Editing a nanobody against an integrase-like protein

The target was an integrase-like protein from Micrococcaceae, possibly a single domain of it.

Target sequence: MYSDEKRPIIRDTTGLSRSYRFRWWAKYVGYTFFGPADVQPHLNPLEKLKHERALRVLRAHEAAGTPAPQEVVDAARDL

Starting nanobody, numbered sequentially rather than by an antibody scheme: QVQLVESGGGLVQAGGSLRLSCAASGSIDDDLAMGWYRQAPGKQRDFLAVIFSSGYALYADSVKGRFTISRDNAKNTAYLQMNSLKVEDTAVYYCAALPLSDGGTLYWGQGTQVTVSS

Co-folded model of the target and the binder:
């Protein structure tokens, strides 16, 4: 039941520079187009990438003293 | 809600060239990565190239130097220029697109046949 949750790509970009966002999407696109063809990725690189981004946004809200949206909290959760 | 239509496939002699097009329509933002795959009979689908709206492109090593991906952002159309074609390039070529603003749903076209004769 809980095992079929997947991290969303959060829409909140608080604290993410333009350079970070470009590099993040380049990695995401690269993993999407290169990676899943026939590899056995025990490390789910797309999930890690989404998690790292969510953590960065969460930390930006903490630093700003603003509440993080639920999507950010959910995406930052360890699974 | 992205629809992709490939065109430009066909029969070509080895050593020849062919240009594929992929037109994207539907609910599209400016941030759409567009790419190409191919699948030969009995083989897994292979990634070929992807291009960002900025013009930045990534290529599989197997086609680097022979294939060039480009795009026309005003038309939401990506192109795959294929030069020095070999019989081994015979496959169904698929367009794929990844909206970068919407949570990353990958969309696929129906495919276009490319046949390279010797």
């Amino acid at each position: 039941m809980y095992s079929d949750e997947k991290r969303p790509i959060i829409r909140d970009t608080t604290g993410l520079s333009r350079s970070y966002r470009f590099r993040w999407w380049a990695k995401y696109v690269g993993y999407t187009f290169f990676g899943p063809a026939d590899v056995q990725p025990h490390l789910n690189p797309l999930e890690k990438l989404k998690h790292e981004r969510a953590l960065r946004v969460l930390r930006a809200h903490e630093a700003a003293g603003t509440p993080a949206p639920q999507e950010v909290v959910d995406a930052a959760r360890d699974l | 809600q992205v629809q992709l239509v490939e065109s430009g496939g066909g029969l070509v002699q080895a050593g020849g060239s062919l240009r594929l097009s992929c037109a994207a329509s539907g609910s599209i933002d400016d941030d759409l990565a567009m790419g190409w795959y191919r699948q030969a009979p009995g083989k897994q689908r292979d990634f070929l190239a992807v291009i960002f709206s900025s013009g930045y492109a990534l290529y599989a090593d197997s086609v680097k130097g022979r294939f060039t991906i480009s795009r026309d952002n005003a038309k939401n159309t990506a192109y795959l220029q294929m030069n020095s074609l070999k019989v081994e390039d015979t496959a169904v070529y698929y367009c794929a697109a990844l909206p970068l603003s919407d949570g990353g749903t990958l969309y696929w076209g129906q495919g276009t046949q490319v046949t390279v004769s010797s």

All structures and binding effects described here were computed, and none was measured.

The first design carried F52→D in the nanobody's CDR2 and was predicted to bind worse than the starting sequence. F52 had rested against W25, A26 and V29 on a helix of the target, and with aspartate in its place no reliable binding pose emerged. A short, charged side chain probably could not cover this nonpolar patch or repay the cost of losing its surrounding water. F52 was retained.

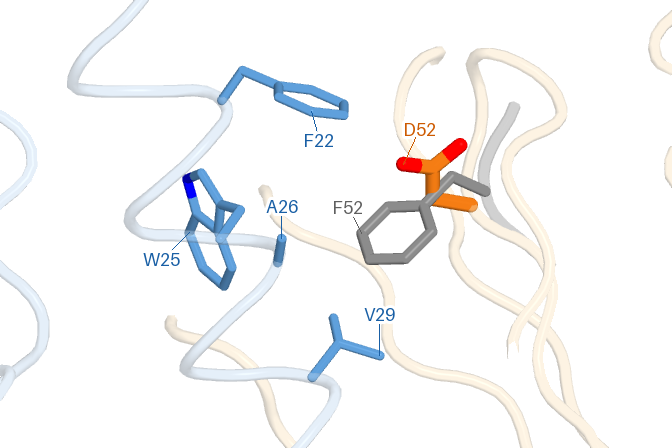
F52→D overlaid on the earlier pose beside target F22, W25, A26 and V29, with the old side chain gray, the new one orange and target residues blue. Throughout, dashed lines are the polar contacts of just the one model drawn; a bond that most other predictions lack is treated as absent in the text.

The edit L100→D, in CDR3, left predicted binding about the same. Aspartate lay against the target's W25 as leucine had, while the binder's A96 lost its contact with target F33. Leucine evidently offered little here that aspartate could not match. The starting sequence remained the best design so far.

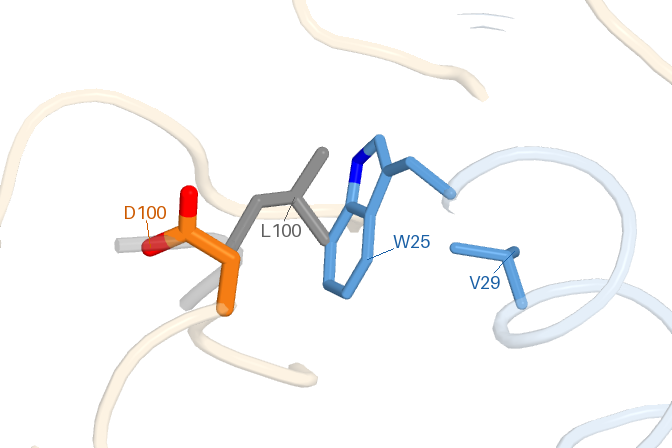
L100→D with target W25 and V29.

At the same position, L100→N was computed to be favorable. Asparagine kept the contact with target W25, and the backbone of the binder's D31 gained a hydrogen bond to that tryptophan. Asparagine is close to aspartate in size but carries no charge, and it may have let the neighboring loops settle better around the ring. The edit was carried forward.

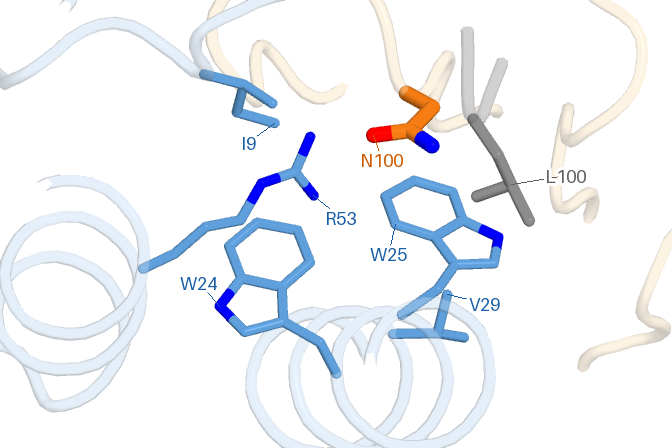
L100→N with target I9, W24, W25, V29 and R53.

The next design, G35→P/L58→Y, was inferior by the score and was dropped. In the best design so far, G35 of CDR1 only grazed target F33, and L58 of CDR2 lay against target F34. The variant could not be placed on the target with confidence. Proline may have distorted the strand that holds position 35, or tyrosine may have been too bulky beside F34, but the two effects could not be separated.

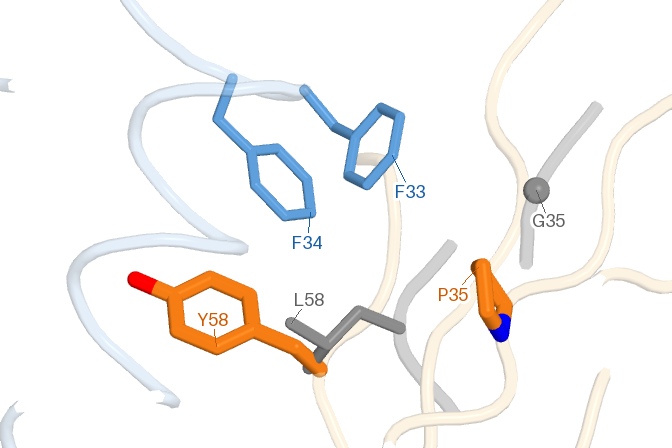
G35→P/L58→Y with target F33 and F34.

For V50→K in CDR2, the predicted effect was strongly negative. Valine had packed against the ring of target F33, and the lysine variant yielded no dependable model of the complex. The likely reason was that a long, charged side chain had been put where a compact hydrocarbon fitted, with little access to water. Valine stayed.

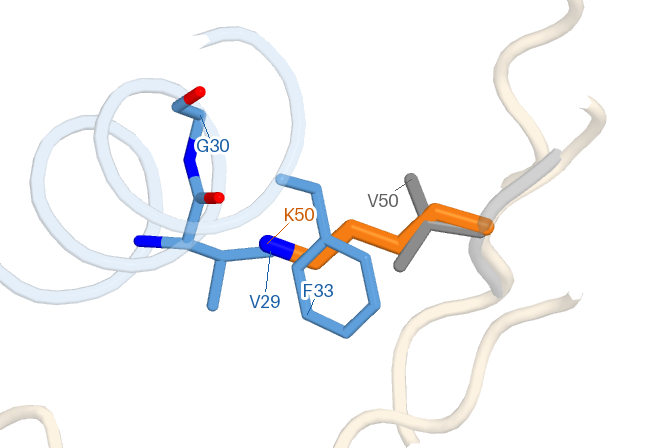
V50→K overlaid on the earlier pose, with target V29, G30 and F33.

L58→I made no appreciable difference to the score. Both isomers packed against target F34, which suggested that this contact needed an aliphatic surface but was indifferent to where the side chain branched. With nothing gained, L58 was kept.

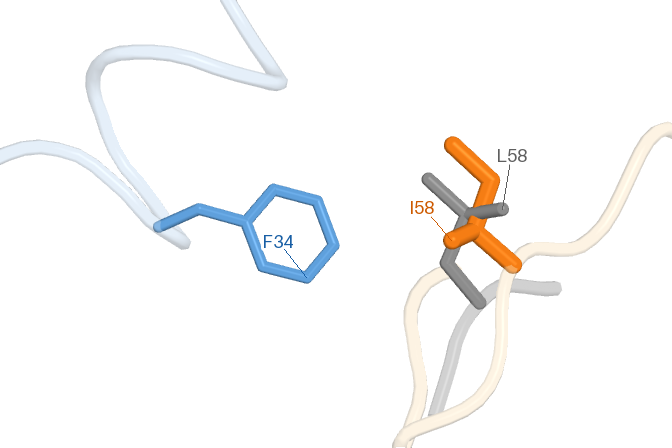
L58→I with target F34.

The pair F52→H/L98→V was predicted to bind far worse and was set aside. L98 of CDR3 had reached across the target helix to W25, Y28, V29, T32 and F33, while the binder's F52 had covered W25, A26 and V29. No trustworthy pose remained after the edits. Histidine is more polar than phenylalanine and valine is shorter than leucine, so either could have loosened the packing around target W25 and V29, which the two positions shared.

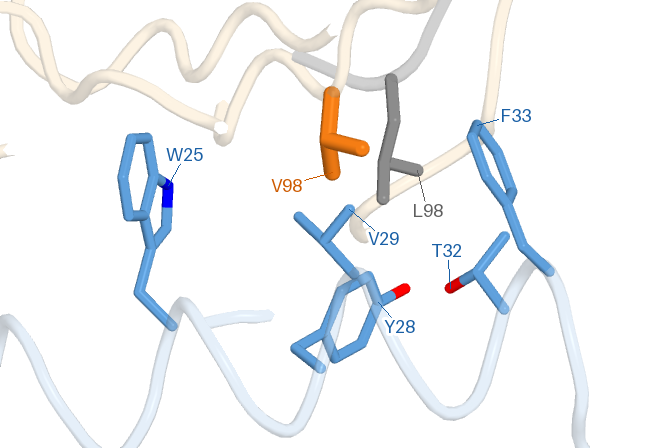
The L98→V edit of this pair, with target W25, Y28, V29, T32 and F33.

L98→I/N100→V was computed to be unfavorable, and neither edit was adopted. The binding pose became uncertain, so the broad contacts of L98 and the contact of N100 with target W25 could not be followed into the variant. Both new residues branch next to the backbone, which restricts a loop's conformations and moves bulk away from the tip of the side chain. A poorer fit of CDR3 was plausible, although it could not be assigned to one edit.

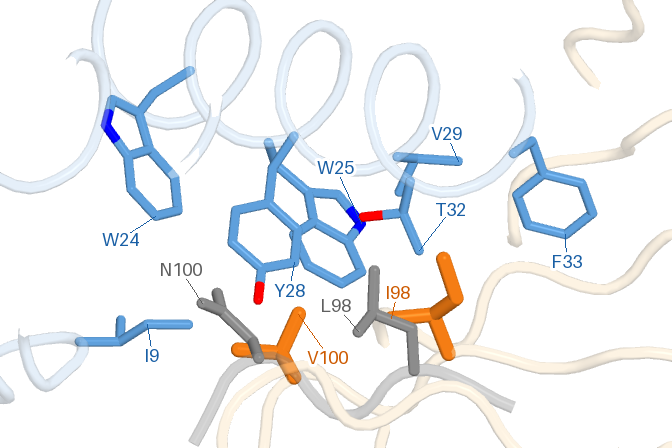
L98→I/N100→V with target I9, W24, W25, Y28, V29, T32 and F33.

Farther along CDR3, G104→S was computed to be neutral. Glycine had only brushed target I9 and Y28, and serine did the same. Its small hydroxyl side chain seemed to be accommodated without finding a useful partner, and the best design so far was unchanged.

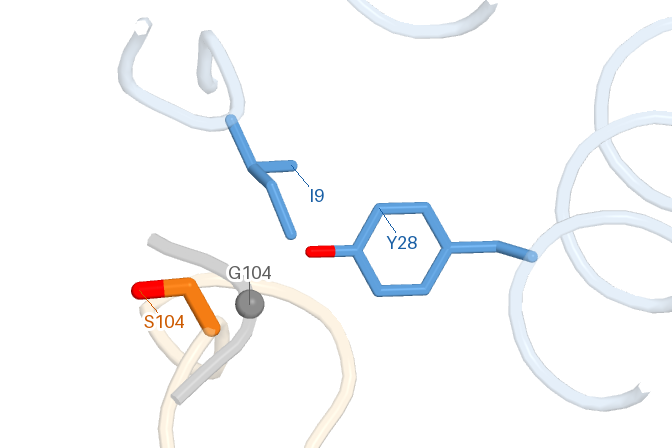
G104→S with target I9 and Y28.

The design S101→Q/G103→Q was superior by the score. Previously, S101 had made marginal contact with target R11, and G103 with target I9, Y28 and K50. Q101 had no persistent partner, but Q103 packed against I9 and formed a hydrogen bond to its backbone. I9 lies in a target loop, where backbone groups are often more available to an amide side chain than they are in a helix. The contacts pointed to Q103, though neither edit was tested alone. Both were carried forward alongside N100.

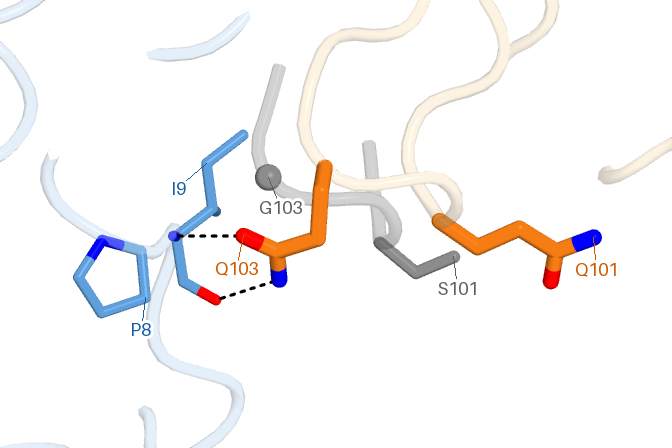
S101→Q/G103→Q with target P8 and I9.

In CDR1, A33→V/G35→R had a strongly negative predicted effect and was discarded. A33 had sat against target V29, with G35 just within reach of target F33, and the variant had no convincing pose. Both edits enlarged small residues facing the helix, and arginine also brought a charge toward a nonpolar surface. Crowding or burial of that charge could have been responsible.

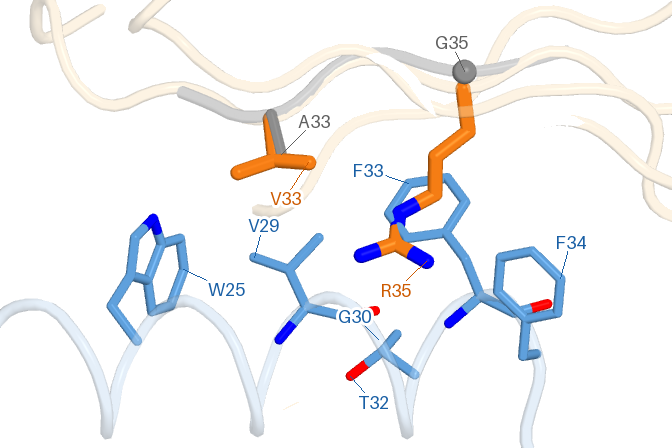
A33→V/G35→R overlaid on the earlier pose, with target W25, V29, G30, T32, F33 and F34.

The G104→P design was predicted to bind worse. Where glycine had scarcely met target I9 and Y28, proline packed against both and its backbone formed a hydrogen bond with Y28. The binder's Q101 also gained packing on target W25 and a hydrogen bond to target R53. However, N100 lost its contact with W25, and Q103 lost both its packing and its hydrogen bond at I9. The rigid proline appeared to rearrange CDR3 at a cost greater than the new contacts returned, so G104 remained in the best design so far.

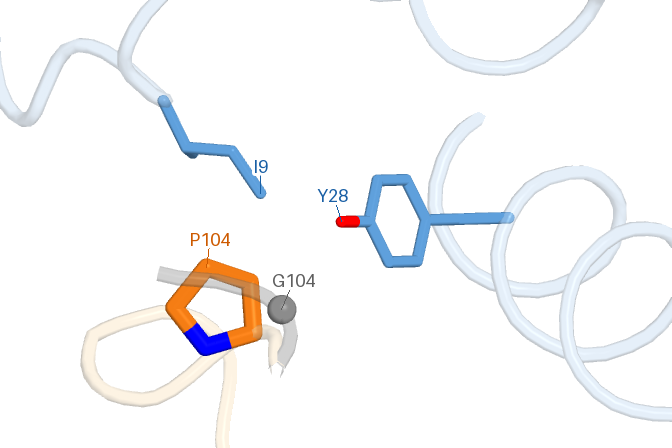
G104→P with target I9 and Y28.

The combination N100→Y/G104→P was predicted to bind better and became the best design so far. Asparagine had packed only on target W25, whereas tyrosine spanned W25 and I9 and formed a hydrogen bond to target R53. P104 again lay against target I9 and Y28. Although Q103 gave up its interactions with I9, the binder's D102 now made a backbone-to-backbone hydrogen bond there, and its Y56 and A96 gained contacts with target F22 and F33, respectively.

This design differed from the preceding one only by Y100, so tyrosine made the difference when proline was present. Its ring probably bridged the target's loop and helix while its hydroxyl engaged the arginine. Whether it needed the proline was not tested.

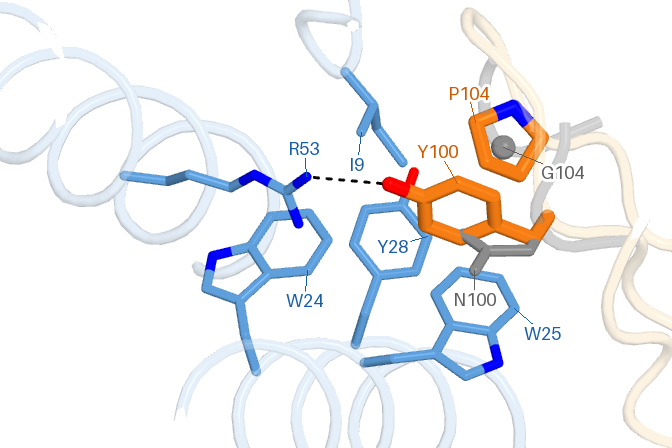
N100→Y/G104→P with target I9, W24, W25, Y28 and R53.

Back in CDR2, F52→Y/S54→D was far inferior by the score and was not kept. F52 had packed on target W25, A26 and V29, and S54 had lightly touched target F22, but the edited nanobody could not be positioned reliably. The added hydroxyl at 52 might have been buried without a partner, or the charge at 54 might have been poorly suited to the aromatic surface nearby.

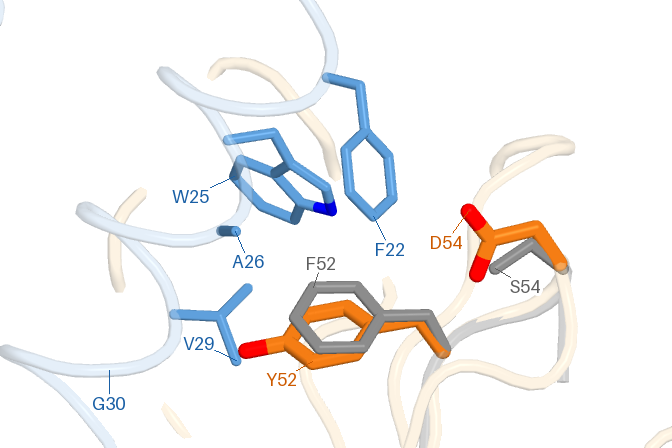
F52→Y/S54→D overlaid on the earlier pose, with target F22, W25, A26, V29 and G30.

For F52→L, the predicted effect was positive, and the edit was carried forward. Leucine met the same target residues as phenylalanine, namely W25, A26 and V29. Elsewhere, the binder's D31 gained packing against W25, and its L106 lost contact with target T32. An aromatic ring was thus unnecessary at 52. Taken with the aspartate result, this suggested that the site needed a nonpolar side chain and that the smaller leucine fitted it more comfortably.

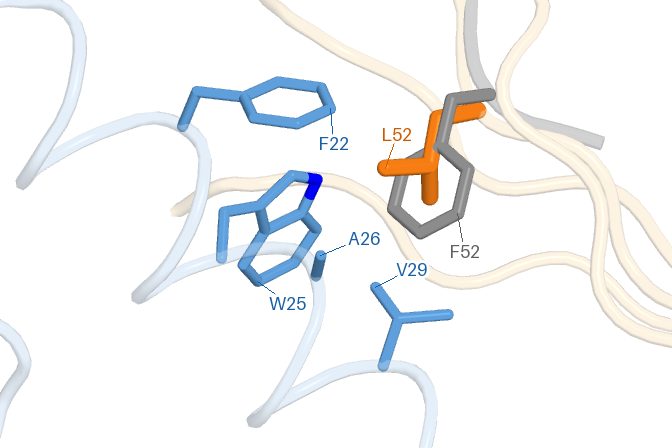
F52→L with target F22, W25, A26 and V29.

Y100→D was computed to be highly unfavorable. Aspartate hardly reached target W25 and replaced neither tyrosine's packing on I9 nor its hydrogen bond to R53. The binder's D102 and Q103 also lost their hydrogen bonds to the target backbone at I9 and K6. A new salt bridge from D102 to target R11, and new interactions of D31 and Q101 with W25, did not compensate. Aspartate had been neutral as a replacement for leucine, probably because leucine had contributed much less than tyrosine now did. Y100 was retained.

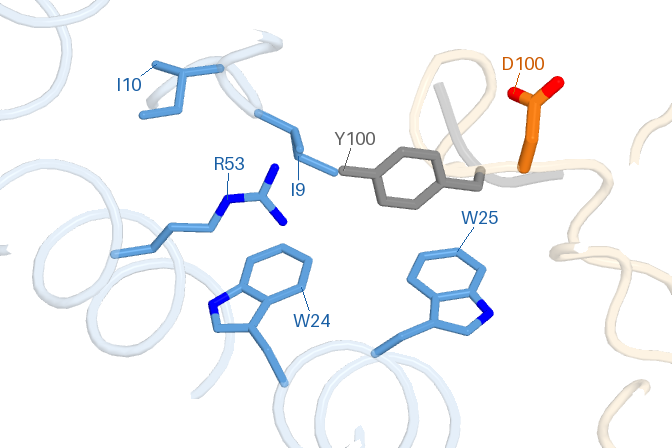
Y100→D with target I9, I10, W24, W25 and R53.

The design P99→L/Y100→D was predicted to bind far worse than the best design so far, which stayed as it was. Position 99 only skimmed target W25 with either side chain. D100 did pack on W25 this time, but tyrosine's links to target I9 and R53 were again missing, and the binder's D31 lost its packing on W25. Removing tyrosine had been enough to cause a large drop by itself, and leucine at 99 did not rescue it.

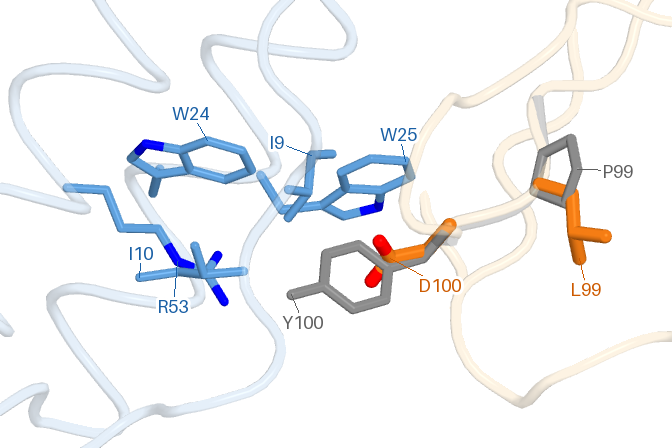
P99→L/Y100→D with target I9, I10, W24, W25 and R53.

G35→E/L58→D was computed to be very unfavorable and was rejected. G35 had bordered target F33 and L58 had packed on target F34, and no credible pose was found with the acidic replacements. Phenylalanine rings offer a carboxylate no good substitute for water, so either edit could have been costly. Every design that altered G35 fared poorly, but each also carried a second edit.

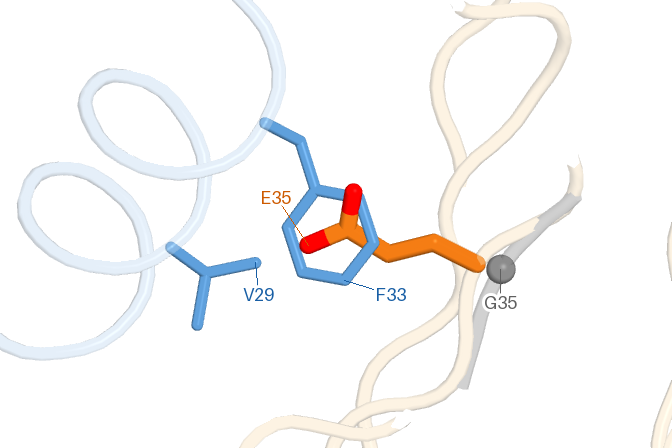
The G35→E edit of this pair overlaid on the earlier pose, with target V29 and F33.

With S54→G, predicted binding was essentially unchanged. Serine's glancing contact with target F22 disappeared, and glycine made no consistent contact of its own. The serine side chain therefore seemed to contribute little, and the edit was not adopted.

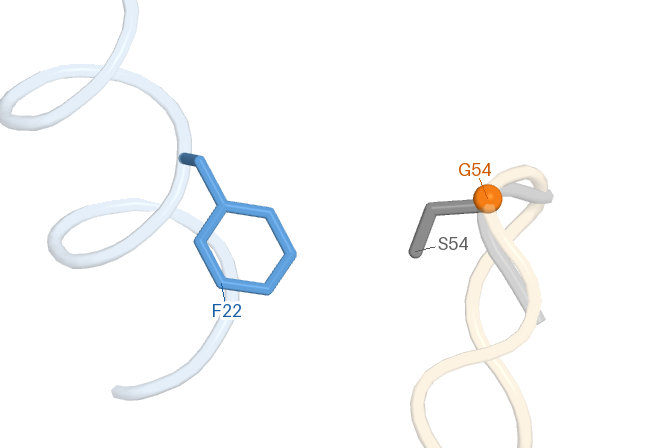
S54→G with target F22.

The best design overall was the one obtained with F52→L. It differed from the start by F52→L/L100→Y/S101→Q/G103→Q/G104→P, was predicted to bind far better, and had a confidently modelled interface.

Final nanobody: QVQLVESGGGLVQAGGSLRLSCAASGSIDDDLAMGWYRQAPGKQRDFLAVILSSGYALYADSVKGRFTISRDNAKNTAYLQMNSLKVEDTAVYYCAALPYQDQPTLYWGQGTQVTVSS

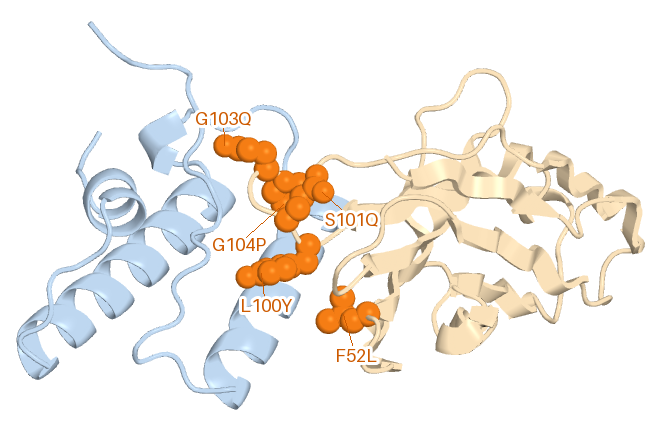
The whole final complex, with the target pale blue, the binder pale orange and the side chains that differ from the start shown as orange spheres.

The predictions favored a binder that covered the target's helical face from F22 to F34 with closely fitting nonpolar side chains. The binder's L98 lay across the middle of that face, A33 and V50 met V29, and Y56 met F22 and A26. Around target F33 stood the binder's Y37, F47, V50, A96 and L106, with Y37 also hydrogen-bonded to its backbone, although of this group only V50 was varied. Leucine was preferred to phenylalanine at binder position 52, and leucine or isoleucine served at 58 against target F34.

The predictions also favored a CDR3 that reached the target's loop near I9. Tyrosine at 100, accompanied by proline at 104, linked target I9, W25 and R53, while the binder's D102 and Q103 hydrogen-bonded to the loop's backbone. Small residues appeared interchangeable at 54. The edits most clearly disfavored were lysine at 50, aspartate at 52, aspartate in place of Y100, and proline at 104 while 100 was still asparagine. On the weaker evidence of paired edits, the predictions also argued for keeping 33 and 35 small, keeping leucine at 98, and avoiding more polar side chains at 52 and 58.